# Design review: a minibinder against CheY

The target was a bacterial protein annotated as chemotaxis protein CheY, a member of the response regulator family.

Target sequence: MYKTNVDFSGLRILVVENHELMRRLLGEMLRGFGVRHVRYAHDVPGAIEHIYGARFDVVILDFFLGELDGADFAKHIRFDEDCCNRMVPILLITGMPDHHKVMRVLDAGINAMLAKPIAAKDLYHRIHALIAKPQPFIITNDYVGPQRSRKKPAISKRRPRPALLAASARRRARREMPNPAHEDGILI

The starting binder had 65 residues: DWKDKIEKQPNKSEESIKRIDKLLKKSSFTFFYDDDDDFWLMASPSGEILIYIDEDGNFYLPKKE

Modelled complex:
Amino acid sequence: MYKTNVDFSGLRILVVENHELMRRLLGEMLRGFGVRHVRYAHDVPGAIEHIYGARFDVVILDFFLGELDGADFAKHIRFDEDCCNRMVPILLITGMPDHHKVMRVLDAGINAMLAKPIAAKDLYHRIHALIAKPQPFIITNDYVGPQRSRKKPAISKRRPRPALLAASARRRARREMPNPAHEDGILI
Amino acid sequence: DWKDKIEKQPNKSEESIKRIDKLLKKSSFTFFYDDDDDFWLMASPSGEILIYIDEDGNFYLPKKE
């Protein structure tokens, strides 16, 4: 019996996996953990459709997804400022790991990785950790994702010369003199 | 300090990379950030630490002791 500080029944999980048997296996594991809201995609285009259509609490993502891989997908959503799931925890699953894949995973802003074959215990613990102990999120010009080191967490706290951002902010402030009533109740 | 727990190796040498790739192919593992020691780990299902990864993406193998 799995014990958790978090009720998994309310979690919204996207599973991106091109193998039907693996999708079913992952679904059975998630259901065993008490997860009730799972969506499935077979490839990157399908995953993109879901990511822009609803909010998710975790994305479980296979590395090989056809022409584009899971790291490509992760990097896409991390670098899209308009994506409501930009900060979603991403758990990557791979069957043939090597150091190149690990480097791609780190650079793509993925939160954790599991090598196949996957034990239900390991999947549970990784999901639980992602929910219960969320990592701080870092946004820079060349990296967007979970914090990679506390010793260098503020390399971009003072964003590097945001002259372009400052110019955009001045134009935006000049154009956006909003009525407070129109801004209320919309959060991203 | 995790640095006391690793082998001295040239970062990204061909020999070190080959050892890391052999280890990765033989093992099931989890990969996660350890905020106590401020580094990324690859661990076996039994919890044995297989690889340490620093903030710059360099790979290190644990000492055999």

The site centered on an exposed target strand carrying M113, L114 and A115. To one side lay P97, D98 and a helix presenting H99, V102, M103 and L106. To the other lay a helix with D122 and R126, and a loop around S149 and R150 completed the surface. Every residue numbered above 65 belongs to the target, and the rest belong to the binder.

All structures and binding outcomes here were computed by a prediction model, and none was measured. Each round was made from, and compared with, the best design so far, called the parent.

## The paired strand and the loop near D122

Round 1 introduced F31L, and the binder's predicted association with the target seemed to hold. F31, on the binder's first strand, had made a backbone hydrogen bond with M113 while its ring touched V102, V105, L106 and M113. Leucine kept the hydrogen bond but packed only against M113. The backbone pairing may therefore have mattered more than the reach of the ring. The starting design remained the parent.

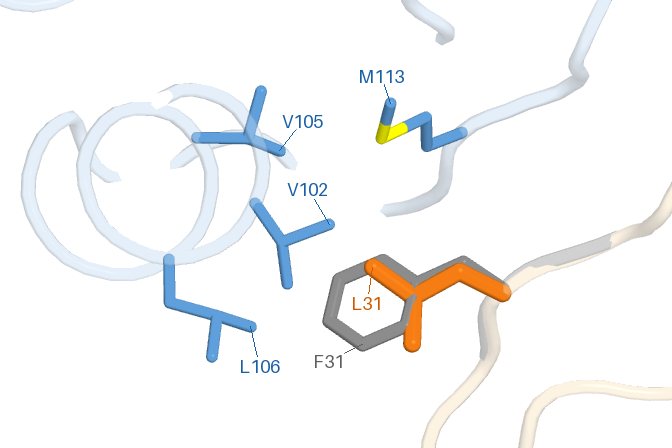
F31L beside target V102, V105, L106 and M113, with the old side chain in gray, the new one in orange and the target's residues in blue. Each close-up shows one of several predicted models, with close polar atoms joined by dashes; the text counts only contacts that most of the models share.

In round 2, the P45T form was predicted to perform on a par with the parent. The loop proline had only grazed D122, whereas threonine, which can donate hydrogen bonds, bonded to that aspartate and packed against it. Elsewhere, binder L24 picked up V102, but D38 stopped packing on R150 and W40 on N111. These changes may have canceled out, and the substitution was not kept.

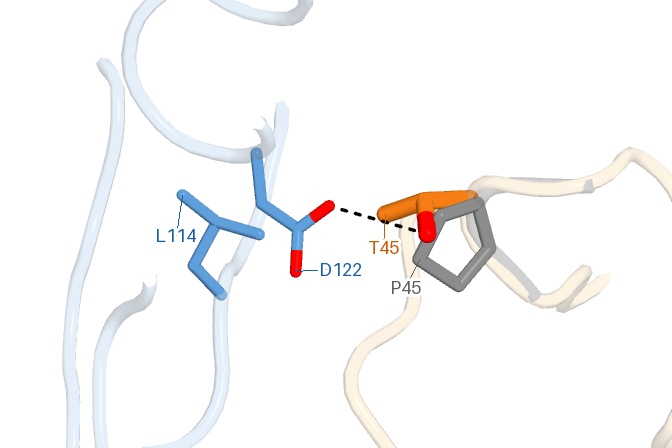
P45T with target L114 and D122, the old binder laid onto the new pose.

## The helix face and the strand edge

Round 3 combined D1S, D37E, P45T and F59W, and the computed verdict was a gain. Positions 1 and 37 had no steady target contact before or after, and T45 only brushed K121 and D122. On the binder's fourth strand, W59 lay against H99, V102 and M103, just as phenylalanine had. A larger ring might cover this mostly nonpolar helix face better, but no variant isolated it. Some contacts were also lost, including the hydrogen bond from binder S28 to the P117 backbone, so the contacts did not explain the gain. All four substitutions were carried forward.

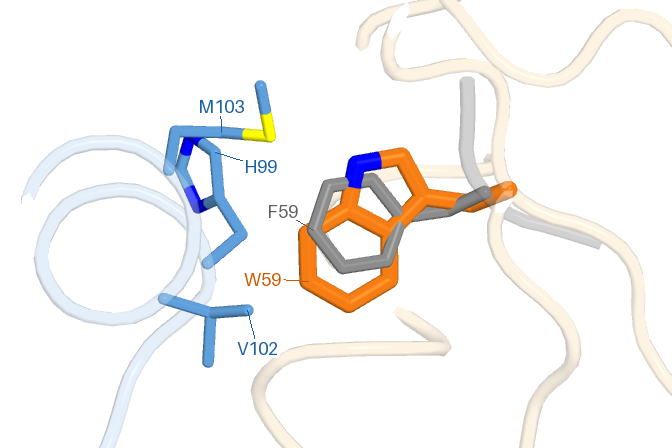
F59W against target H99, V102 and M103.

Round 4 made F29K, and binding was predicted to weaken. F29, in the loop leading into the first strand, had packed against P97, M113 and A115 and made a backbone hydrogen bond with A115. With lysine, the binder could not be placed on the target with confidence. A flexible, charged side chain was probably a poor substitute for a ring on this nonpolar patch. The parent kept F29.

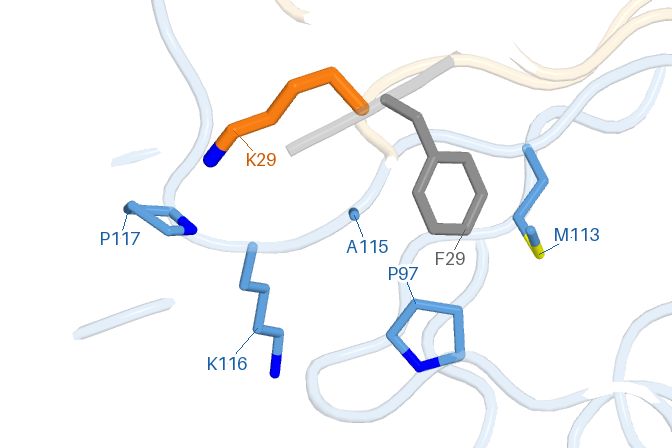
F29K with target P97, M113, A115, K116 and P117.

## The polar rim and the binder's helix

Round 5, T45S, brought essentially no change in predicted binding. Serine hydrogen-bonded to D122, where the parent's threonine had made only glancing contact. Binder W40 gained packing on R148, while D21 came close to the like-charged D98. Together with round 2, this suggested that a hydrogen bond to D122 was worth little alone, perhaps because water competes for it. T45 stayed.

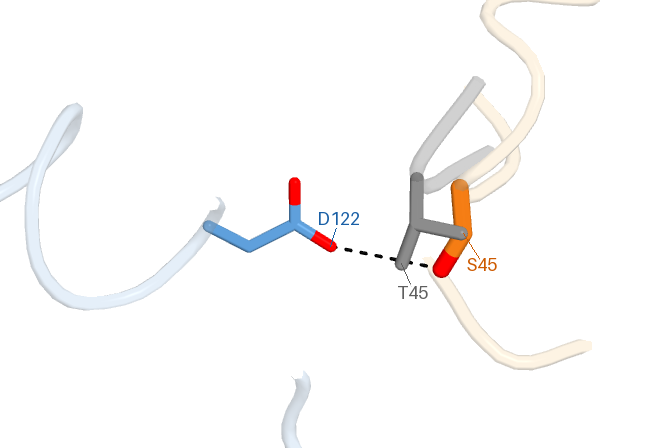
T45S beside target D122.

With L24I and S27K in round 6, the binder was expected to bind about as tightly as the parent. Isoleucine, on the binder's first helix, packed on P97 and D98 as leucine had, and loop position 27 barely reached A115 with either side chain. Hydrogen bonds appeared from binder S28 to the P117 backbone and from T45 to K121 and D122, while M42 lost V102. Those additions brought no net benefit, and neither substitution was kept.

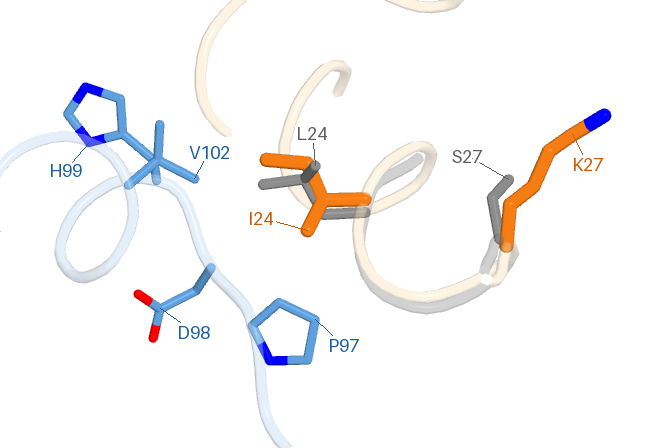
L24I and S27K with target P97, D98, H99 and V102.

## The nonpolar core

Round 7 introduced L24V, F29V, F32D and W59P, and the predicted association deteriorated sharply. In the parent, L24 had contacted P97 and D98, F29 the patch around M113, F32 the side chain of R126, and W59 the helix face. The variant had no reliable pose. It had lost three aromatic rings at once, and proline, lacking a backbone NH, may have disturbed the fourth strand. No single substitution could be blamed, and all were discarded.

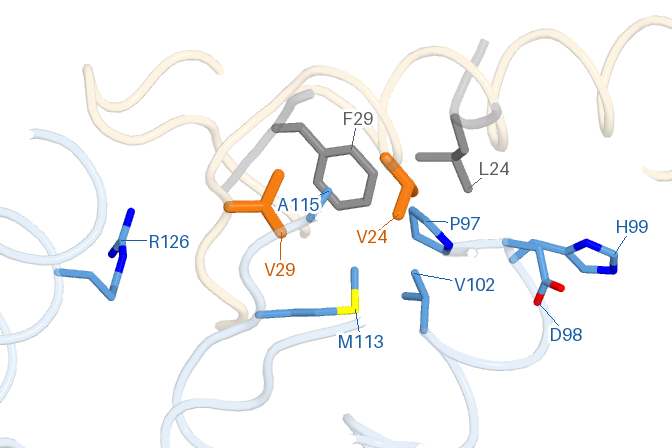
L24V and F29V with target P97, D98, H99, V102, M113, A115 and R126.

In round 8, the form carrying F29W and D35H was predicted to outperform the parent. W29 retained the packing on P97, M113 and A115 and the backbone bond with A115. Loop residue H35 gave up the aspartate's salt bridge and packing with R150 but kept its backbone bond to that residue, and it added packing on Q135 and a hydrogen bond to the K133 backbone. Binder L24 also reached H99 and V102, and S27 reached P117, although M42 lost V102. This round alone could not apportion the credit. The pair entered the parent.

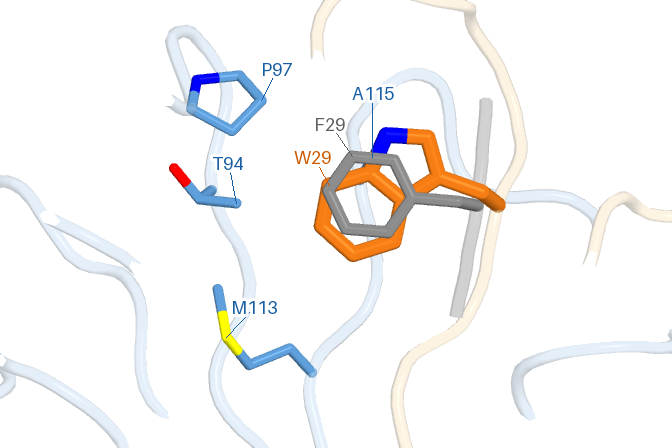
F29W among target T94, P97, M113 and A115.

Round 9 made the reversion W29F, and the computed verdict was a large loss. Phenylalanine touched the same three target residues and kept the backbone bond. However, L24 lost H99 and V102, and S27 lost P117, while new packing by binder W40, M42 and T45 did not compensate. In this background, the larger ring may have helped seat the neighboring helix and loop. The result also suggested that D35H alone had not supplied the previous gain. W29 was retained.

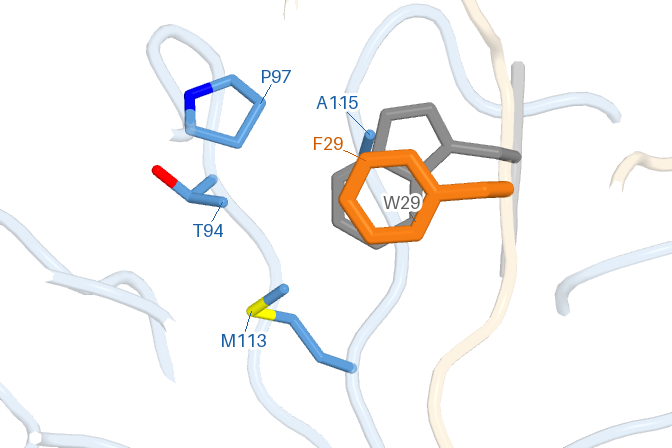
W29F among target T94, P97, M113 and A115.

Round 10 applied F31L to this parent, and binding was predicted to improve. Leucine kept L106, M113 and the backbone bond with M113, but no longer reached V102. Binder S27 lost P117, Y33 lost Q135, and H35 lost its bond to K133, so the contacts offered no clear explanation. A smaller side chain may have fitted better alongside W29, which would be consistent with its neutral result alongside F29 in round 1. L31 was carried forward.

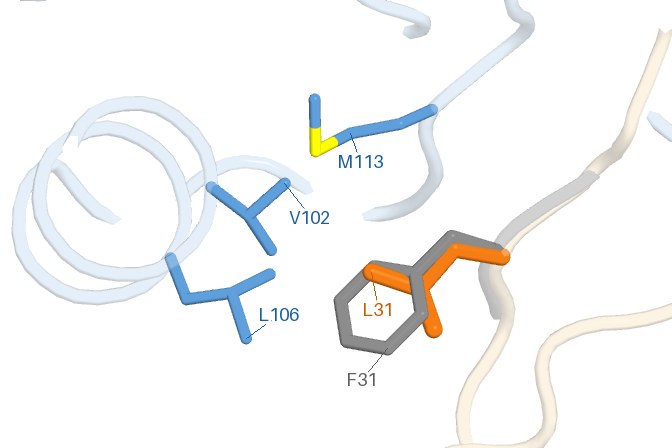
F31L with target V102, L106 and M113.

Round 11 combined S28Y, W29V, L31M and W59N, giving a far worse predicted binder. Previously, S28 had bonded to the P117 backbone, W29 and L31 had anchored the strand pairing, and W59 had covered H99, V102 and M103. No trustworthy pose emerged for the variant. As in round 7, valine at 29 and the removal of the ring at 59 probably stripped away much of the nonpolar contact, though the individual effects could not be separated. The parent was unchanged.

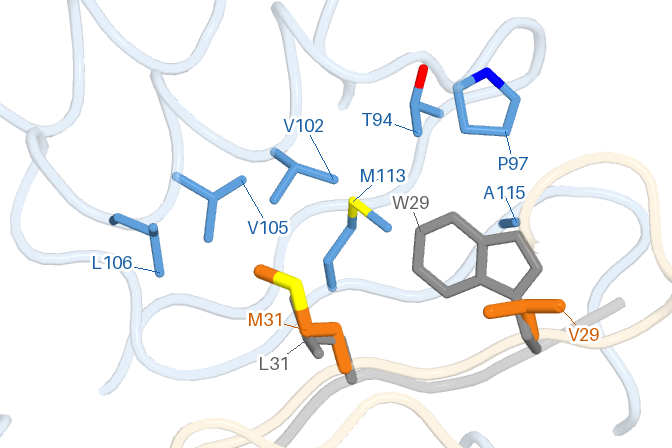
L31M and W29V with target T94, P97, V102, V105, L106, M113 and A115.

## Around H99, R150 and P97

With I17L in round 12, the binder was expected to bind more tightly. Both side chains packed on H99 from the binder's first helix, and the only new contact was binder K25 against P97. Leucine generally suits a helix better than the beta-branched isoleucine, so it may have steadied this one or let it settle closer to the target. L17 joined the parent.

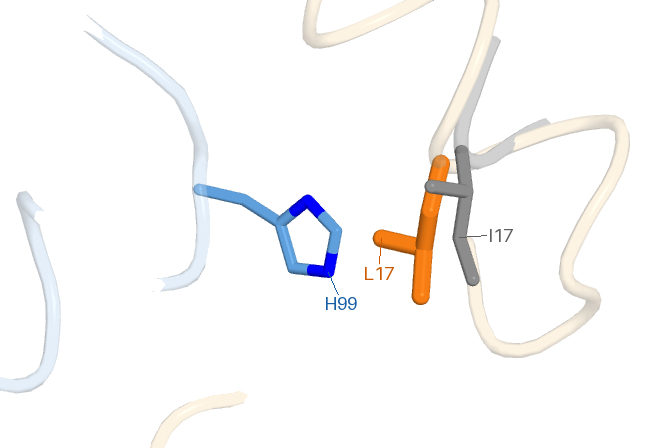
I17L against target H99.

Round 13 introduced H35S, and the predicted association stayed about level. Both residues bonded to R150 through their own backbone, which plausibly made the side chain unimportant here. Binder Y33 moved a hydrogen bond from the R148 backbone to that of R150, and W40 gained R148, while D38 lost its salt bridge with R150 and K25 its packing on P97. H35 stayed.

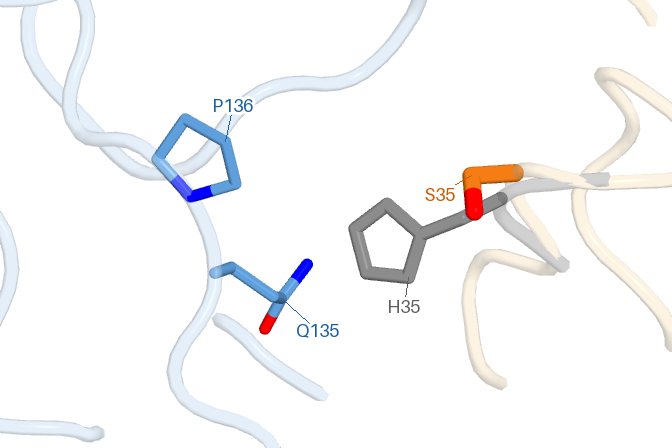
H35S with target Q135 and P136.

In round 14, the form with L17I and W29F was predicted to perform far below the parent. I17 still packed on H99. W29 had been touching T94, P97, M113 and A115, whereas phenylalanine kept only P97 and A115, along with the backbone bond. Binder D21 also lost its packing on H99, and K25 lost both its packing and its hydrogen bond at P97, suggesting a looser fit of the helix. Each reversion undid a previously favored choice, but their shares of this loss were unknown. Neither was kept.

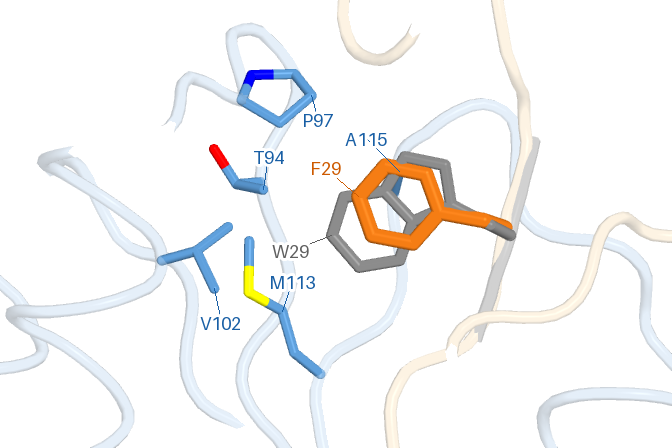
W29F with target T94, P97, V102, M113 and A115.

Round 15 paired N11V with W29F, and the computed verdict was neutral. Loop position 11 had no steady target contact with either residue. F29 again lacked T94 and M113. Binder K25 left P97 for M96, S28 gained packing on P117, and T30 lost R126. The contacts did not explain why phenylalanine was tolerated this time. N11V may have compensated indirectly, but it was never tried alone, so the advantage of tryptophan appeared to depend on context. The parent stood.

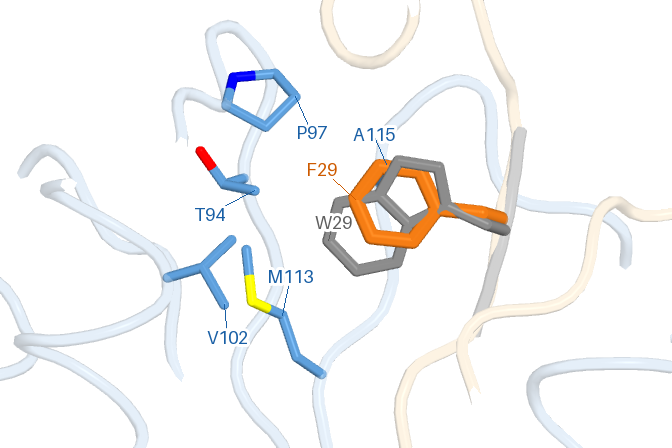
W29F shown against target T94, P97, V102, M113 and A115.

## What the predictions favor on this target

The best design came from round 12 and carried D1S, I17L, F29W, F31L, D35H, D37E, P45T and F59W. It was predicted to bind far better than the starting design, with a confidently modeled interface.

Final sequence: SWKDKIEKQPNKSEESLKRIDKLLKKSSWTLFYDHDEDFWLMASTSGEILIYIDEDGNWYLPKKE

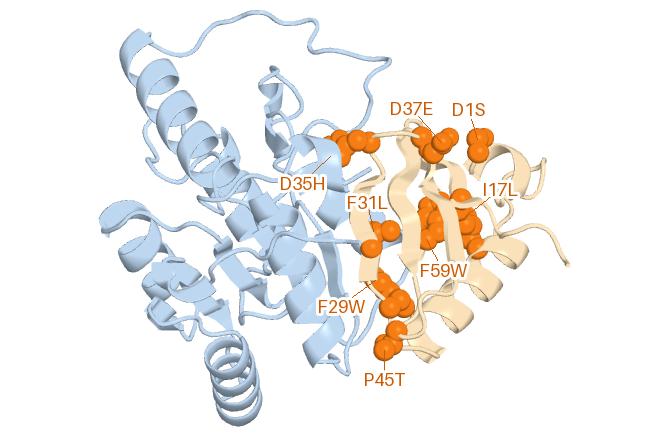
The whole final complex, with the target in pale blue, the binder in pale orange and the side chains that differ from the start as orange spheres.

The predictions favored a binder that paired its backbone with target M113 and A115 and surrounded that pairing with nonpolar side chains. Position 29 wanted a large aromatic ring against T94, P97, M113 and A115, with tryptophan the safer choice and phenylalanine sufficient only in some backgrounds. With W29 present, leucine was preferred to phenylalanine at 31. Leucine was also preferred to isoleucine at 17, against H99. Every confidently placed design had an aromatic residue at 59 over H99, V102 and M103, and phenylalanine at 32, though neither position was varied alone.

The rim was more permissive. Small polar residues at 45 and histidine or serine at 35 performed alike, and extra hydrogen bonds to D122 brought no clear predicted gain. The changes to avoid were lysine at 29 and combinations that replaced the rings at both 29 and 59 with small or polar residues.